Single and paired changes to a nanobody against glycine cleavage system H protein

The target was the glycine cleavage system H protein of Ruthia magnifica subsp. Calyptogena magnifica: MSEIRDDRQYTQTHEWILDHGDGTYTMGITDHAQALLGDMVFVELPNIDDEVSIEDEFCVVESVKAASGVYAPADLQIIKVNKALDDEPELINYSCYDDGWLVKFKSHSVDDLMNVAVYAQILD

The starting binder was a nanobody (VHH): QLQLVESGGGLVQAGGSMRLSCAASRNIYGFAVGWHRQAPGKQRELVAKIRLKNIDYADSVKGRFTISRDNTKNTVYLQMNSLKVEDTAVYYCAAREPWEVDSYWGQGTQVTVSS

Here is the predicted structure of the unmutated complex.
């Protein structure tokens, strides 16, 4: 079915979160999410230093099928954006867990995340 | 898959208030949920939409209608205040899963505003 990595955690809305252990995180969308959206054509990335509250929309991904918001998993501050997506949004399709990351952010904590086993259950 | 059941409609005098409910058959956390309405002879129009903290309203209802949700009951509400005759319509609930393009629709509930 969908590919799921065992080195990171997941949200109920199909984002992955990699905890770097120093208060910084990398975030992207899962293989399940990219497959549902289809071929990516555009990504509206946030600005570095943007401060975002939990559940606020901070990013938009647009495929040939639809545009969808990406929502903050915690109160966070954007520290890096994947500018490769400006020229090659399809990295989200081909490499969603690696080269297709969306943002890096800092946060005090990110709560209520699922490990791979729990996330796999919600896909069933 | 997902069933949506609207309730709370009926007859109300202009200036009155009414609350509609949209009960989902399962957890809809993170879904985009909207209320739409269709008056006789008119096209269906979006009235209000909610996804997480993000809420949008049609200009015609801003300040009068409030959308909200109760995640413990898998229910989305539309509180309609200062009702006008022009608000008369069948109101439909629609929900879309994260990353999906198609929505699930309820069967609708009639709201009739009399002068």
């Amino acid at each position: 079915m969908s590919e799921i990595r065992d080195d990171r955690q997941y949200t109920q809305t199909h984002e992955w979160i990699l905890d770097h252990g120093d208060g910084t995180y990398t975030m992207g969308i899962t293989d399940h999410a990219q497959a549902l959206l289809g071929d990516m054509v555009f990504v509206e990335l946030p600005n570095i230093d943007d401060e975002v509250s939990i559940e606020d929309e901070f990013c938009v991904v647009e495929s040939v099928k639809a545009a969808s918001g990406v929502y903050a998993p915690a109160d966070l501050q954007i520290i890096k954006v994947n500018k490769a997506l400006d020229d090659e949004p399809e990295l989200i399709n081909y490499s969603c867990y690696d080269d297709g990351w969306l943002v890096k952010f800092k946060s005090h904590s990110v709560d209520d995340l699922m490990n791979v086993a729990v996330y796999a259950q919600i896909l069933d | 898959q997902l069933q949506l059941v609207e309730s709370g409609g009926g007859l109300v005098q202009a200036g009155g208030s009414m609350r509609l409910s949209c009960a989902a058959s399962r957890n809809i956390y993170g879904f985009a949920v909207g209320w739409h309405r269709q008056a006789p002879g008119k096209q269906r129009e979006l009235v209000a939409k909610i996804r997480l903290k993000n809420i949008d309203y049609a200009d015609s209802v801003k300040g009068r209608f409030t959308i909200s949700r109760d995640n413990t009951k898998n229910t989305v509400y539309l509180q309609m205040n200062s009702l006008k005759v022009e608000d008369t319509a069948v109101y439909y609930c629609a929900a879309r899963e994260p990353w999906e393009v198609d929505s699930y629709w309820g069967q609708g509930t009639q709201v009739t505003v009399s002068s």

The site combined target strand residues, including His14, Glu15, Ile29, Val61 and Ala66 to Tyr71, with a helix bearing Ala33, Leu36 and Leu37 and loops around Thr13 and Glu55. The binder's CDR3 placed Trp99 between the helix and strands, CDR2 lay against target Glu55 and Tyr71, and CDR1 reached target Gln12, Thr13 and Glu55. Residues are numbered sequentially along each chain, without an antibody numbering scheme. All structures and binding effects described here were computed, and none was measured.

Round 1 made the change R51V in CDR2, and the predicted effect was positive. The valine rested against target Tyr71, as the arginine had, which suggested that a long, charged side chain was unnecessary beside this ring. Binder Asn54 gained a hydrogen bond to the backbone of target Glu57 and binder Val101 reached target Ala66, while binder Trp99 lost target Val61. The variant became the working design.

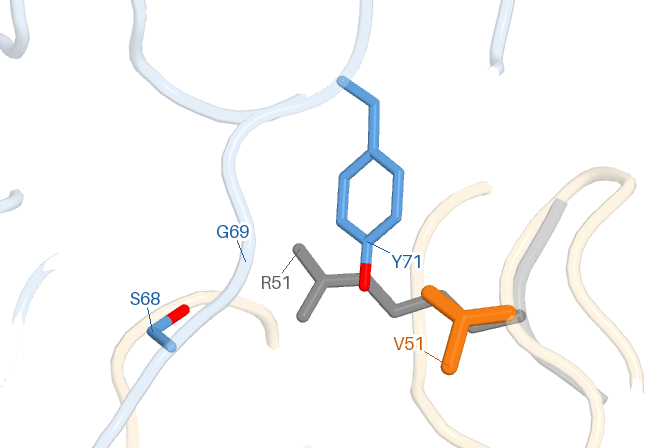
R51V beside target Ser68, Gly69 and Tyr71, with the old side chain in gray, the new one in orange and target residues in blue. The close-ups each come from a single predicted structure, whose polar contacts are dashed; the discussion ignores those that don't recur across predictions.

In round 2, K53N in CDR2 scored about level with the working design and was not kept. Like the lysine, the asparagine hydrogen-bonded to the backbone of target Ile54 and lay against target Glu55. That glutamate also gained a hydrogen bond from the asparagine and a salt bridge with binder Arg69, without evident benefit.

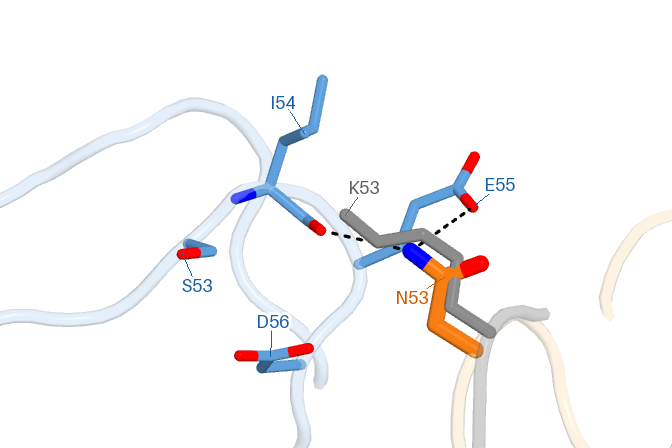
K53N with target Ser53, Ile54, Glu55 and Asp56.

The neighbouring change N54L, in round 3, was predicted to weaken binding and was dropped. Binder Asn54 had hydrogen-bonded to the backbone of target Glu55 and Glu57 and contacted Tyr71, whereas leucine only grazed Glu57 and Tyr71. Its side chain is similar in size but cannot form hydrogen bonds, which probably accounted for the loss.

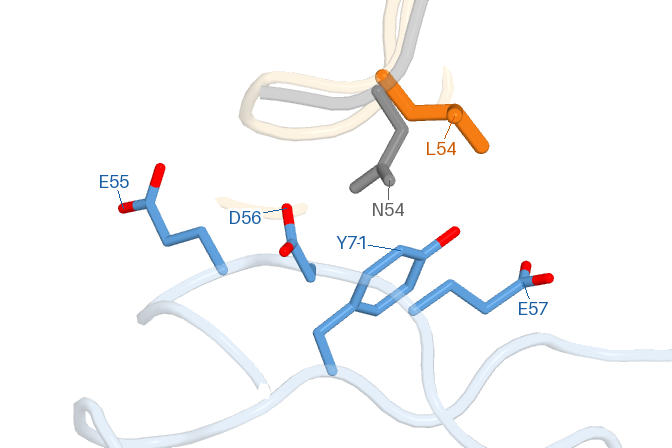
N54L with target Glu55, Asp56, Glu57 and Tyr71.

Round 4 tested V51L in CDR2, with essentially no predicted effect. Leucine kept the contact with target Tyr71, so either aliphatic residue seemed to serve. Binder Asn54 lost its contacts with target Glu57 and Tyr71, while the backbone of binder Lys53 bonded to target Glu55 and binder Trp99 regained target Val61. Valine stayed.

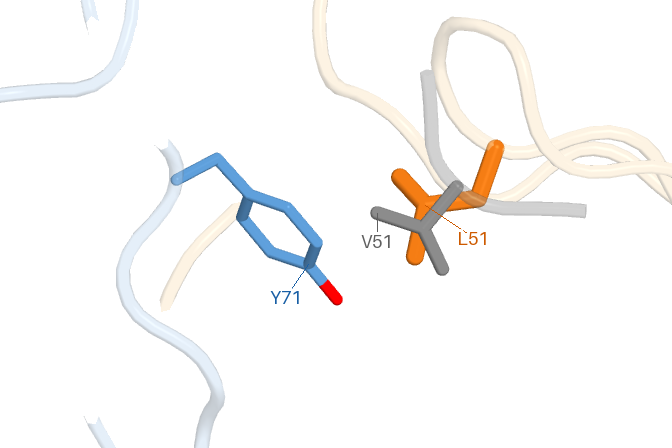
V51L beside target Tyr71.

With Y29Q in CDR1, the round 5 variant scored far below the working design. Binder Tyr29 had contacted target Gln12 and hydrogen-bonded to target Glu55. Glutamine kept only the Gln12 contact, perhaps because it was too short to reach the glutamate. The interface also shifted: binder Glu97 bonded to target His14 and His32, while binder Asn54 and Val101 lost contacts. Tyrosine was retained.

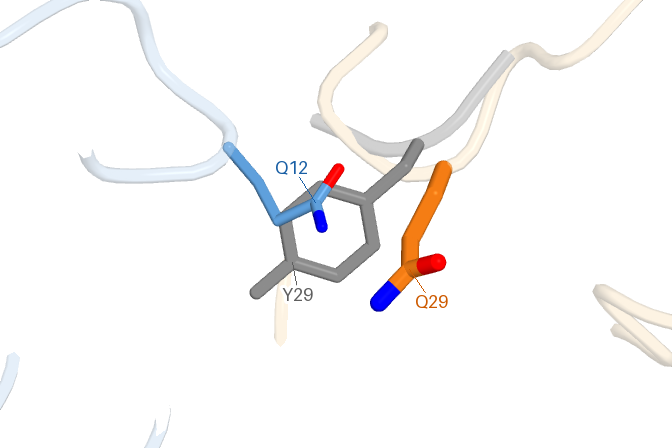
Y29Q near target Gln12, with the old binder superimposed on the new pose.

Round 6 paired Y29R in CDR1 with R96F in CDR3, and the predicted effect was strongly negative. Beforehand, binder Tyr29 had bonded to target Glu55, and binder Arg96 had only brushed target Ala67. The variant could not be placed reliably on the target and was discarded. Losing the tyrosine was a plausible cause given round 5, but the two changes could not be separated.

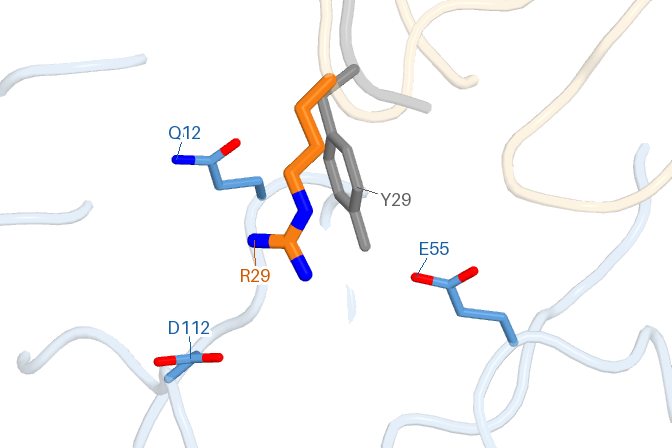
Y29R with target Gln12, Glu55 and Asp112.

In round 7, K53W in CDR2 was predicted to weaken binding greatly and was rejected. The lysine had bonded to the backbone of target Ile54 and rested on Glu55, whereas the tryptophan variant gave no dependable model of the complex. A bulky aromatic ring may have been a poor match for the backbone and acidic side chains of this loop.

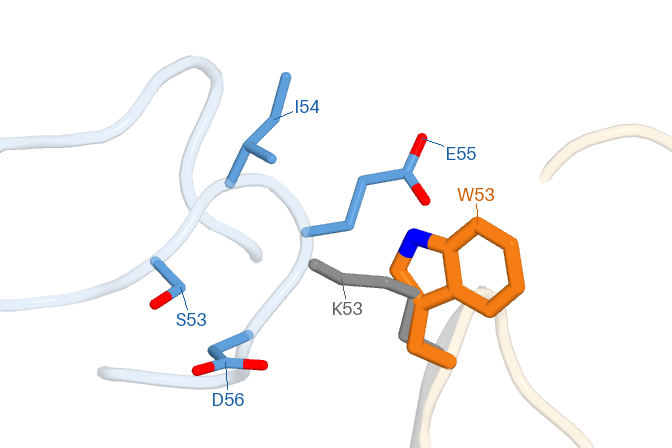
K53W with target Ser53, Ile54, Glu55 and Asp56.

Round 8 combined G30V in CDR1 with V101P in CDR3, and the pair scored above the working design. Binder Val30 packed against target Thr13, which the glycine had scarcely reached. Binder Pro101 kept the former valine's contact with target Lys65 and exchanged target Ala66 for Leu36. Binder Arg96 gained a hydrogen bond to target Ser68, and binder Trp99 added target Val61 and Val70, although binder Tyr29 lost target Gln12 and binder Asn54 lost target Glu57. Added packing or a stiffer CDR3 could have helped, but neither change was tested alone. Both were carried forward.

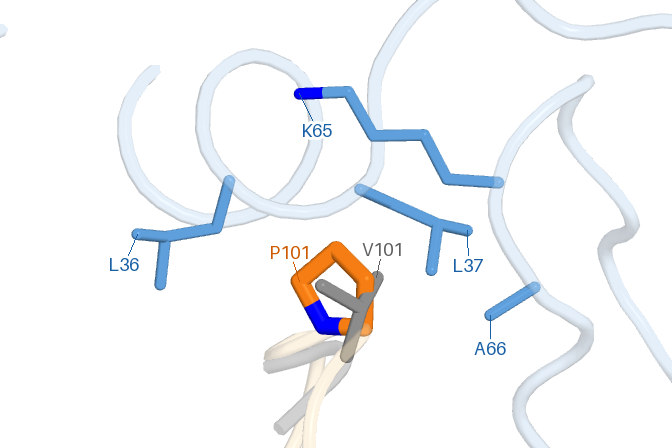
V101P with target Leu36, Leu37, Lys65 and Ala66.

N54D in CDR2 and R96I in CDR3 came together in round 9 and scored far below the new working design. Binder Asn54 had hydrogen-bonded to the backbone of target Glu55, and binder Arg96 to target Ser68 and the backbone of Ala67. No trustworthy pose emerged for the variant. Aspartate would bring negative charge to an acidic loop, and isoleucine cannot make side-chain hydrogen bonds, so either might have been responsible. Neither was kept.

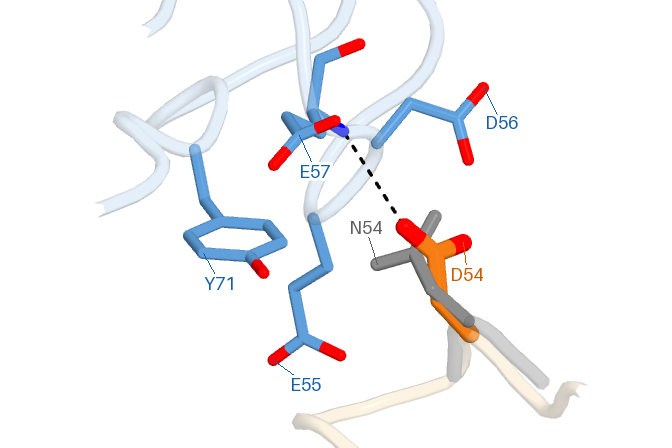
N54D with target Glu55, Asp56, Glu57 and Tyr71.

Round 10 introduced W99Y in CDR3, which was predicted to strengthen binding. Tyrosine kept the tryptophan's packing against target His14, Ile29, Ala33, Leu37, Val61, Ser68 and Val70. It gave up target Leu36 and the hydrogen bonds to the backbone of target Thr13 and Leu37, but contacted and hydrogen-bonded to target Glu15. The largely hydrophobic pocket thus appeared to favor a ring tipped with a hydroxyl that could pair with its acidic residue. Elsewhere, the backbone of binder Lys53 bonded to target Glu55, and binder Glu100 left target Leu36. The change joined the working design.

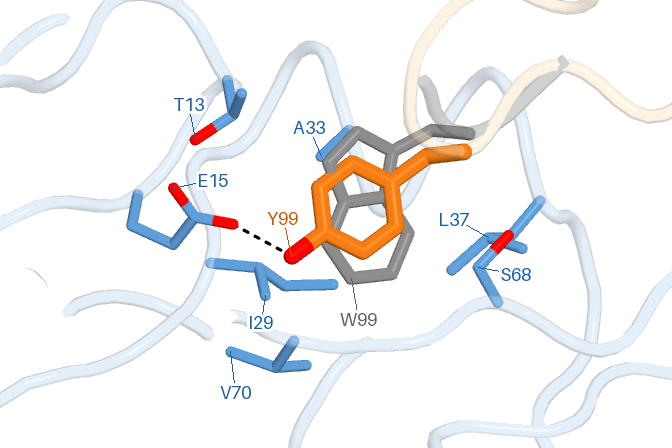
W99Y among target Thr13, Glu15, Ile29, Ala33, Leu37, Ser68 and Val70.

The predicted effect of K53L in CDR2, in round 11, was strongly negative, and lysine stayed. The variant's placement was too uncertain for contacts to be read, but a leucine side chain could not replace the lysine's hydrogen bond to the backbone of target Ile54. With asparagine tolerated and tryptophan not, the position seemed to need a polar donor of modest bulk more than a positive charge.

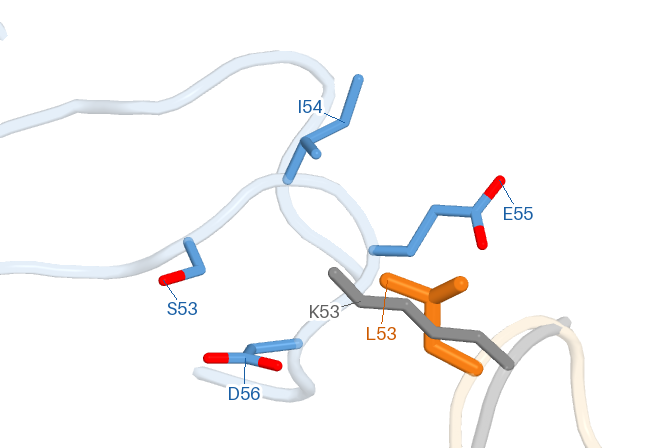
K53L superimposed on the earlier design's pose, with target Ser53, Ile54, Glu55 and Asp56.

In round 12, A32D in CDR1 left predicted binding about the same and was not adopted. Neither alanine nor aspartate made a persistent contact with the target, which probably explained why the added charge mattered so little.

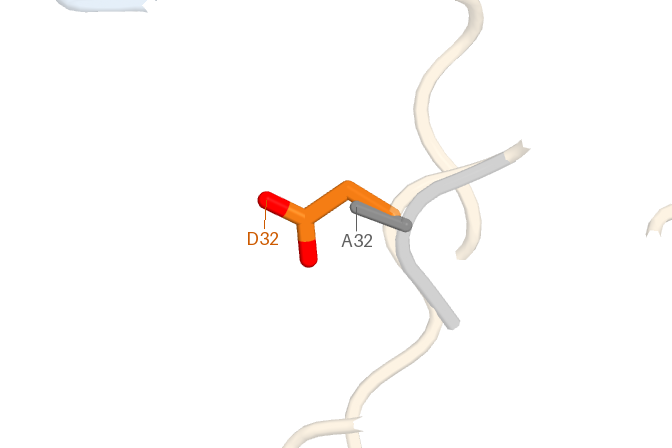
A32D, with no target residue near enough to be drawn.

Round 13 made the change Y99P in CDR3, which scored far below the working design and was discarded. Proline contacted target His14, Ala33, Leu36 and Leu37, but lost the tyrosine's hydrogen bond to target Glu15 and its packing against Ile29, Val61, Ser68 and Val70. The small ring presumably left the strand side of the pocket unfilled. Binder Pro98 and Pro101 also lost target Thr13 and Leu36, respectively.

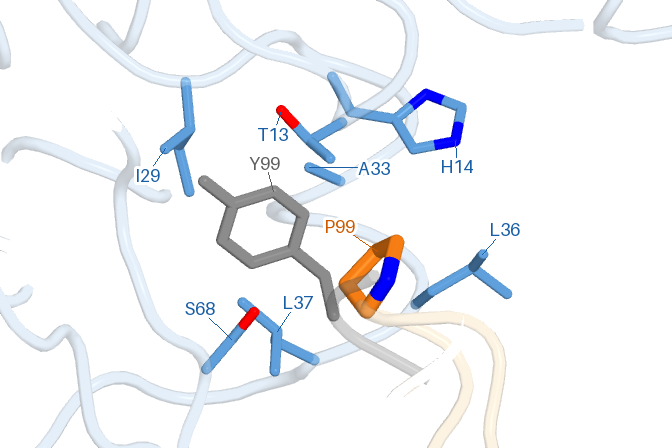
Y99P among target Thr13, His14, Ile29, Ala33, Leu36, Leu37 and Ser68.

At the same position, Y99S in round 14 was predicted to weaken binding severely. The model did not settle on a credible complex, and tyrosine was retained. Serine has a hydroxyl but is probably too short to fill the pocket or carry that group to target Glu15.

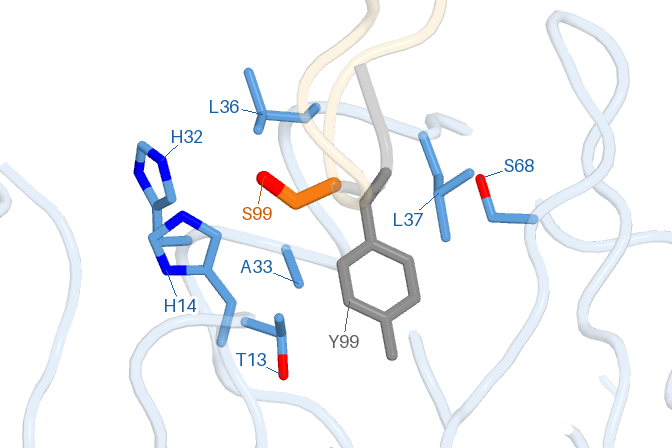
Y99S superimposed on the earlier design's pose, with target Thr13, His14, His32, Ala33, Leu36, Leu37 and Ser68.

Round 15 tested P98R in CDR3, and the predicted effect was neutral. Arginine kept the proline's contact with target Thr13, reached target Tyr71 and formed a salt bridge with target Glu15. The backbone of binder Tyr99 bonded to target Ser68, and binder Glu100 replaced Pro101 against target Leu36. These gains may have been offset by the loss of proline's rigidity or the cost of burying charge. The working design was unchanged.

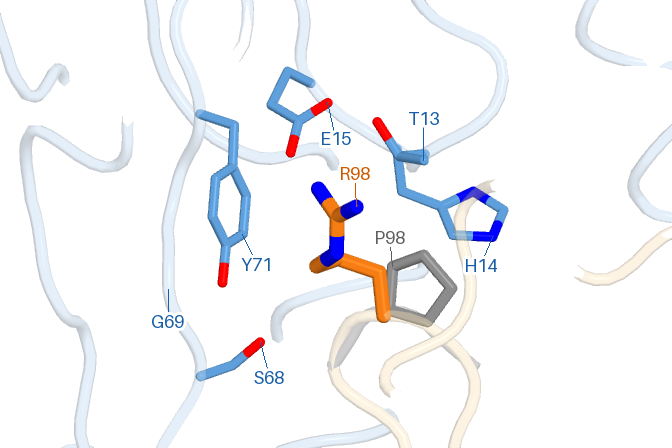
P98R with target Thr13, His14, Glu15, Ser68, Gly69 and Tyr71.

L52R in CDR2, in round 16, scored on a par with the working design and was not kept. Leucine had packed against target Glu55 and Tyr71. Arginine retained Tyr71, formed a salt bridge with Glu55 and hydrogen-bonded to target Thr13. Among other shifts, binder Lys53 lost its backbone bond to target Glu55 and binder Tyr99 traded target Val70 for Leu36, so the result looked like an even exchange.

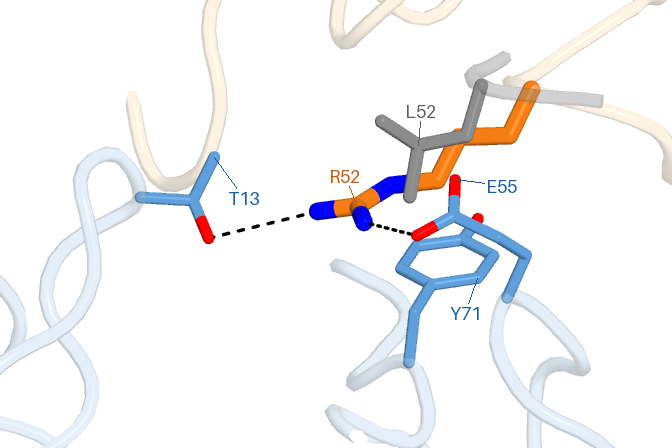
L52R with target Thr13, Glu55 and Tyr71.

In round 17, P98V in CDR3 had a negative predicted effect and was dropped. Whereas proline had packed against target Thr13, valine only skimmed it and its surroundings. Binder Arg96 lost its bond to the backbone of target Ala67, and new bonds from binder Glu97 and Tyr99 to target His14 and Ser68 apparently did not compensate. Proline may have helped to hold the loop in shape.

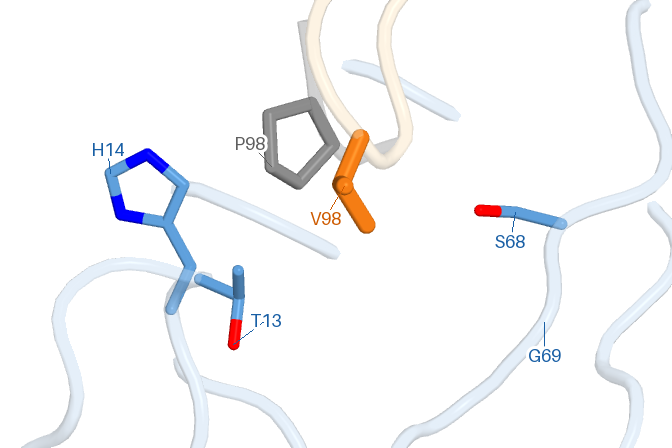
P98V with target Thr13, His14, Ser68 and Gly69.

Round 18 made the change P98W at the same position, and the variant scored far below the working design. Tryptophan kept target Thr13 and reached Tyr71, as arginine had, but lacked the salt bridge. Binder Tyr99 lost target Val70 and binder Pro101 lost target Leu36. Both losses had been tolerated in round 16, so the contacts did not explain the size of the drop. Proline was retained.

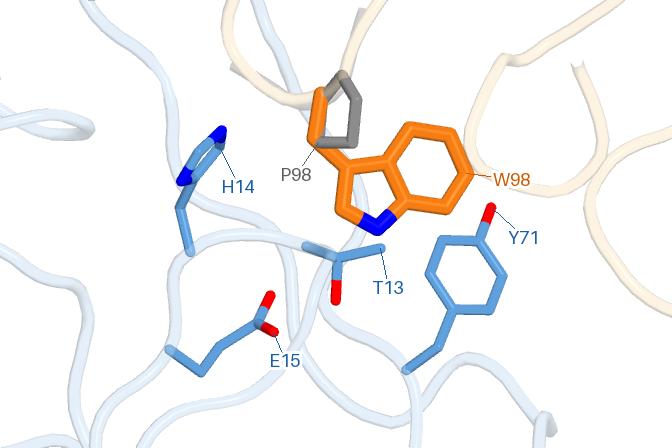
P98W with target Thr13, His14, Glu15 and Tyr71.

The best design overall was the working design from round 10, carrying G30V, R51V, W99Y and V101P. It scored far above the starting nanobody, and its interface was modelled with confidence.

Its sequence was: QLQLVESGGGLVQAGGSMRLSCAASRNIYVFAVGWHRQAPGKQRELVAKIVLKNIDYADSVKGRFTISRDNTKNTVYLQMNSLKVEDTAVYYCAAREPYEPDSYWGQGTQVTVSS

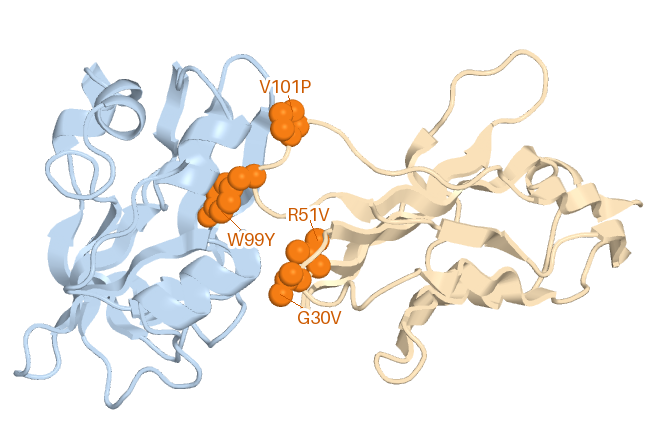
The whole final complex, with the target in pale blue, the binder in pale orange and the side chains that differ from the start as orange spheres.

For this target, the predictions favored an aromatic residue at binder position 99, filling the pocket between helix and strands. Tyrosine, which also bonded to target Glu15, did best. They also favored hydrogen bonding to the target's Ile54 and Glu55 loop, through tyrosine at binder position 29, lysine or asparagine at 53 and asparagine at 54. Supporting contacts came from valine or leucine at 51 and leucine or arginine at 52 against target Tyr71, and from proline or arginine at 98 against target Thr13. Binder Val30 and Pro101 were favored as a pair, while the role of binder Arg96 was never isolated. The changes to avoid, by these predictions, were small residues at 99, hydrophobic residues at 53 or 54, glutamine at 29, and valine or tryptophan at 98. Variants with added salt bridges brought no predicted gain in binding.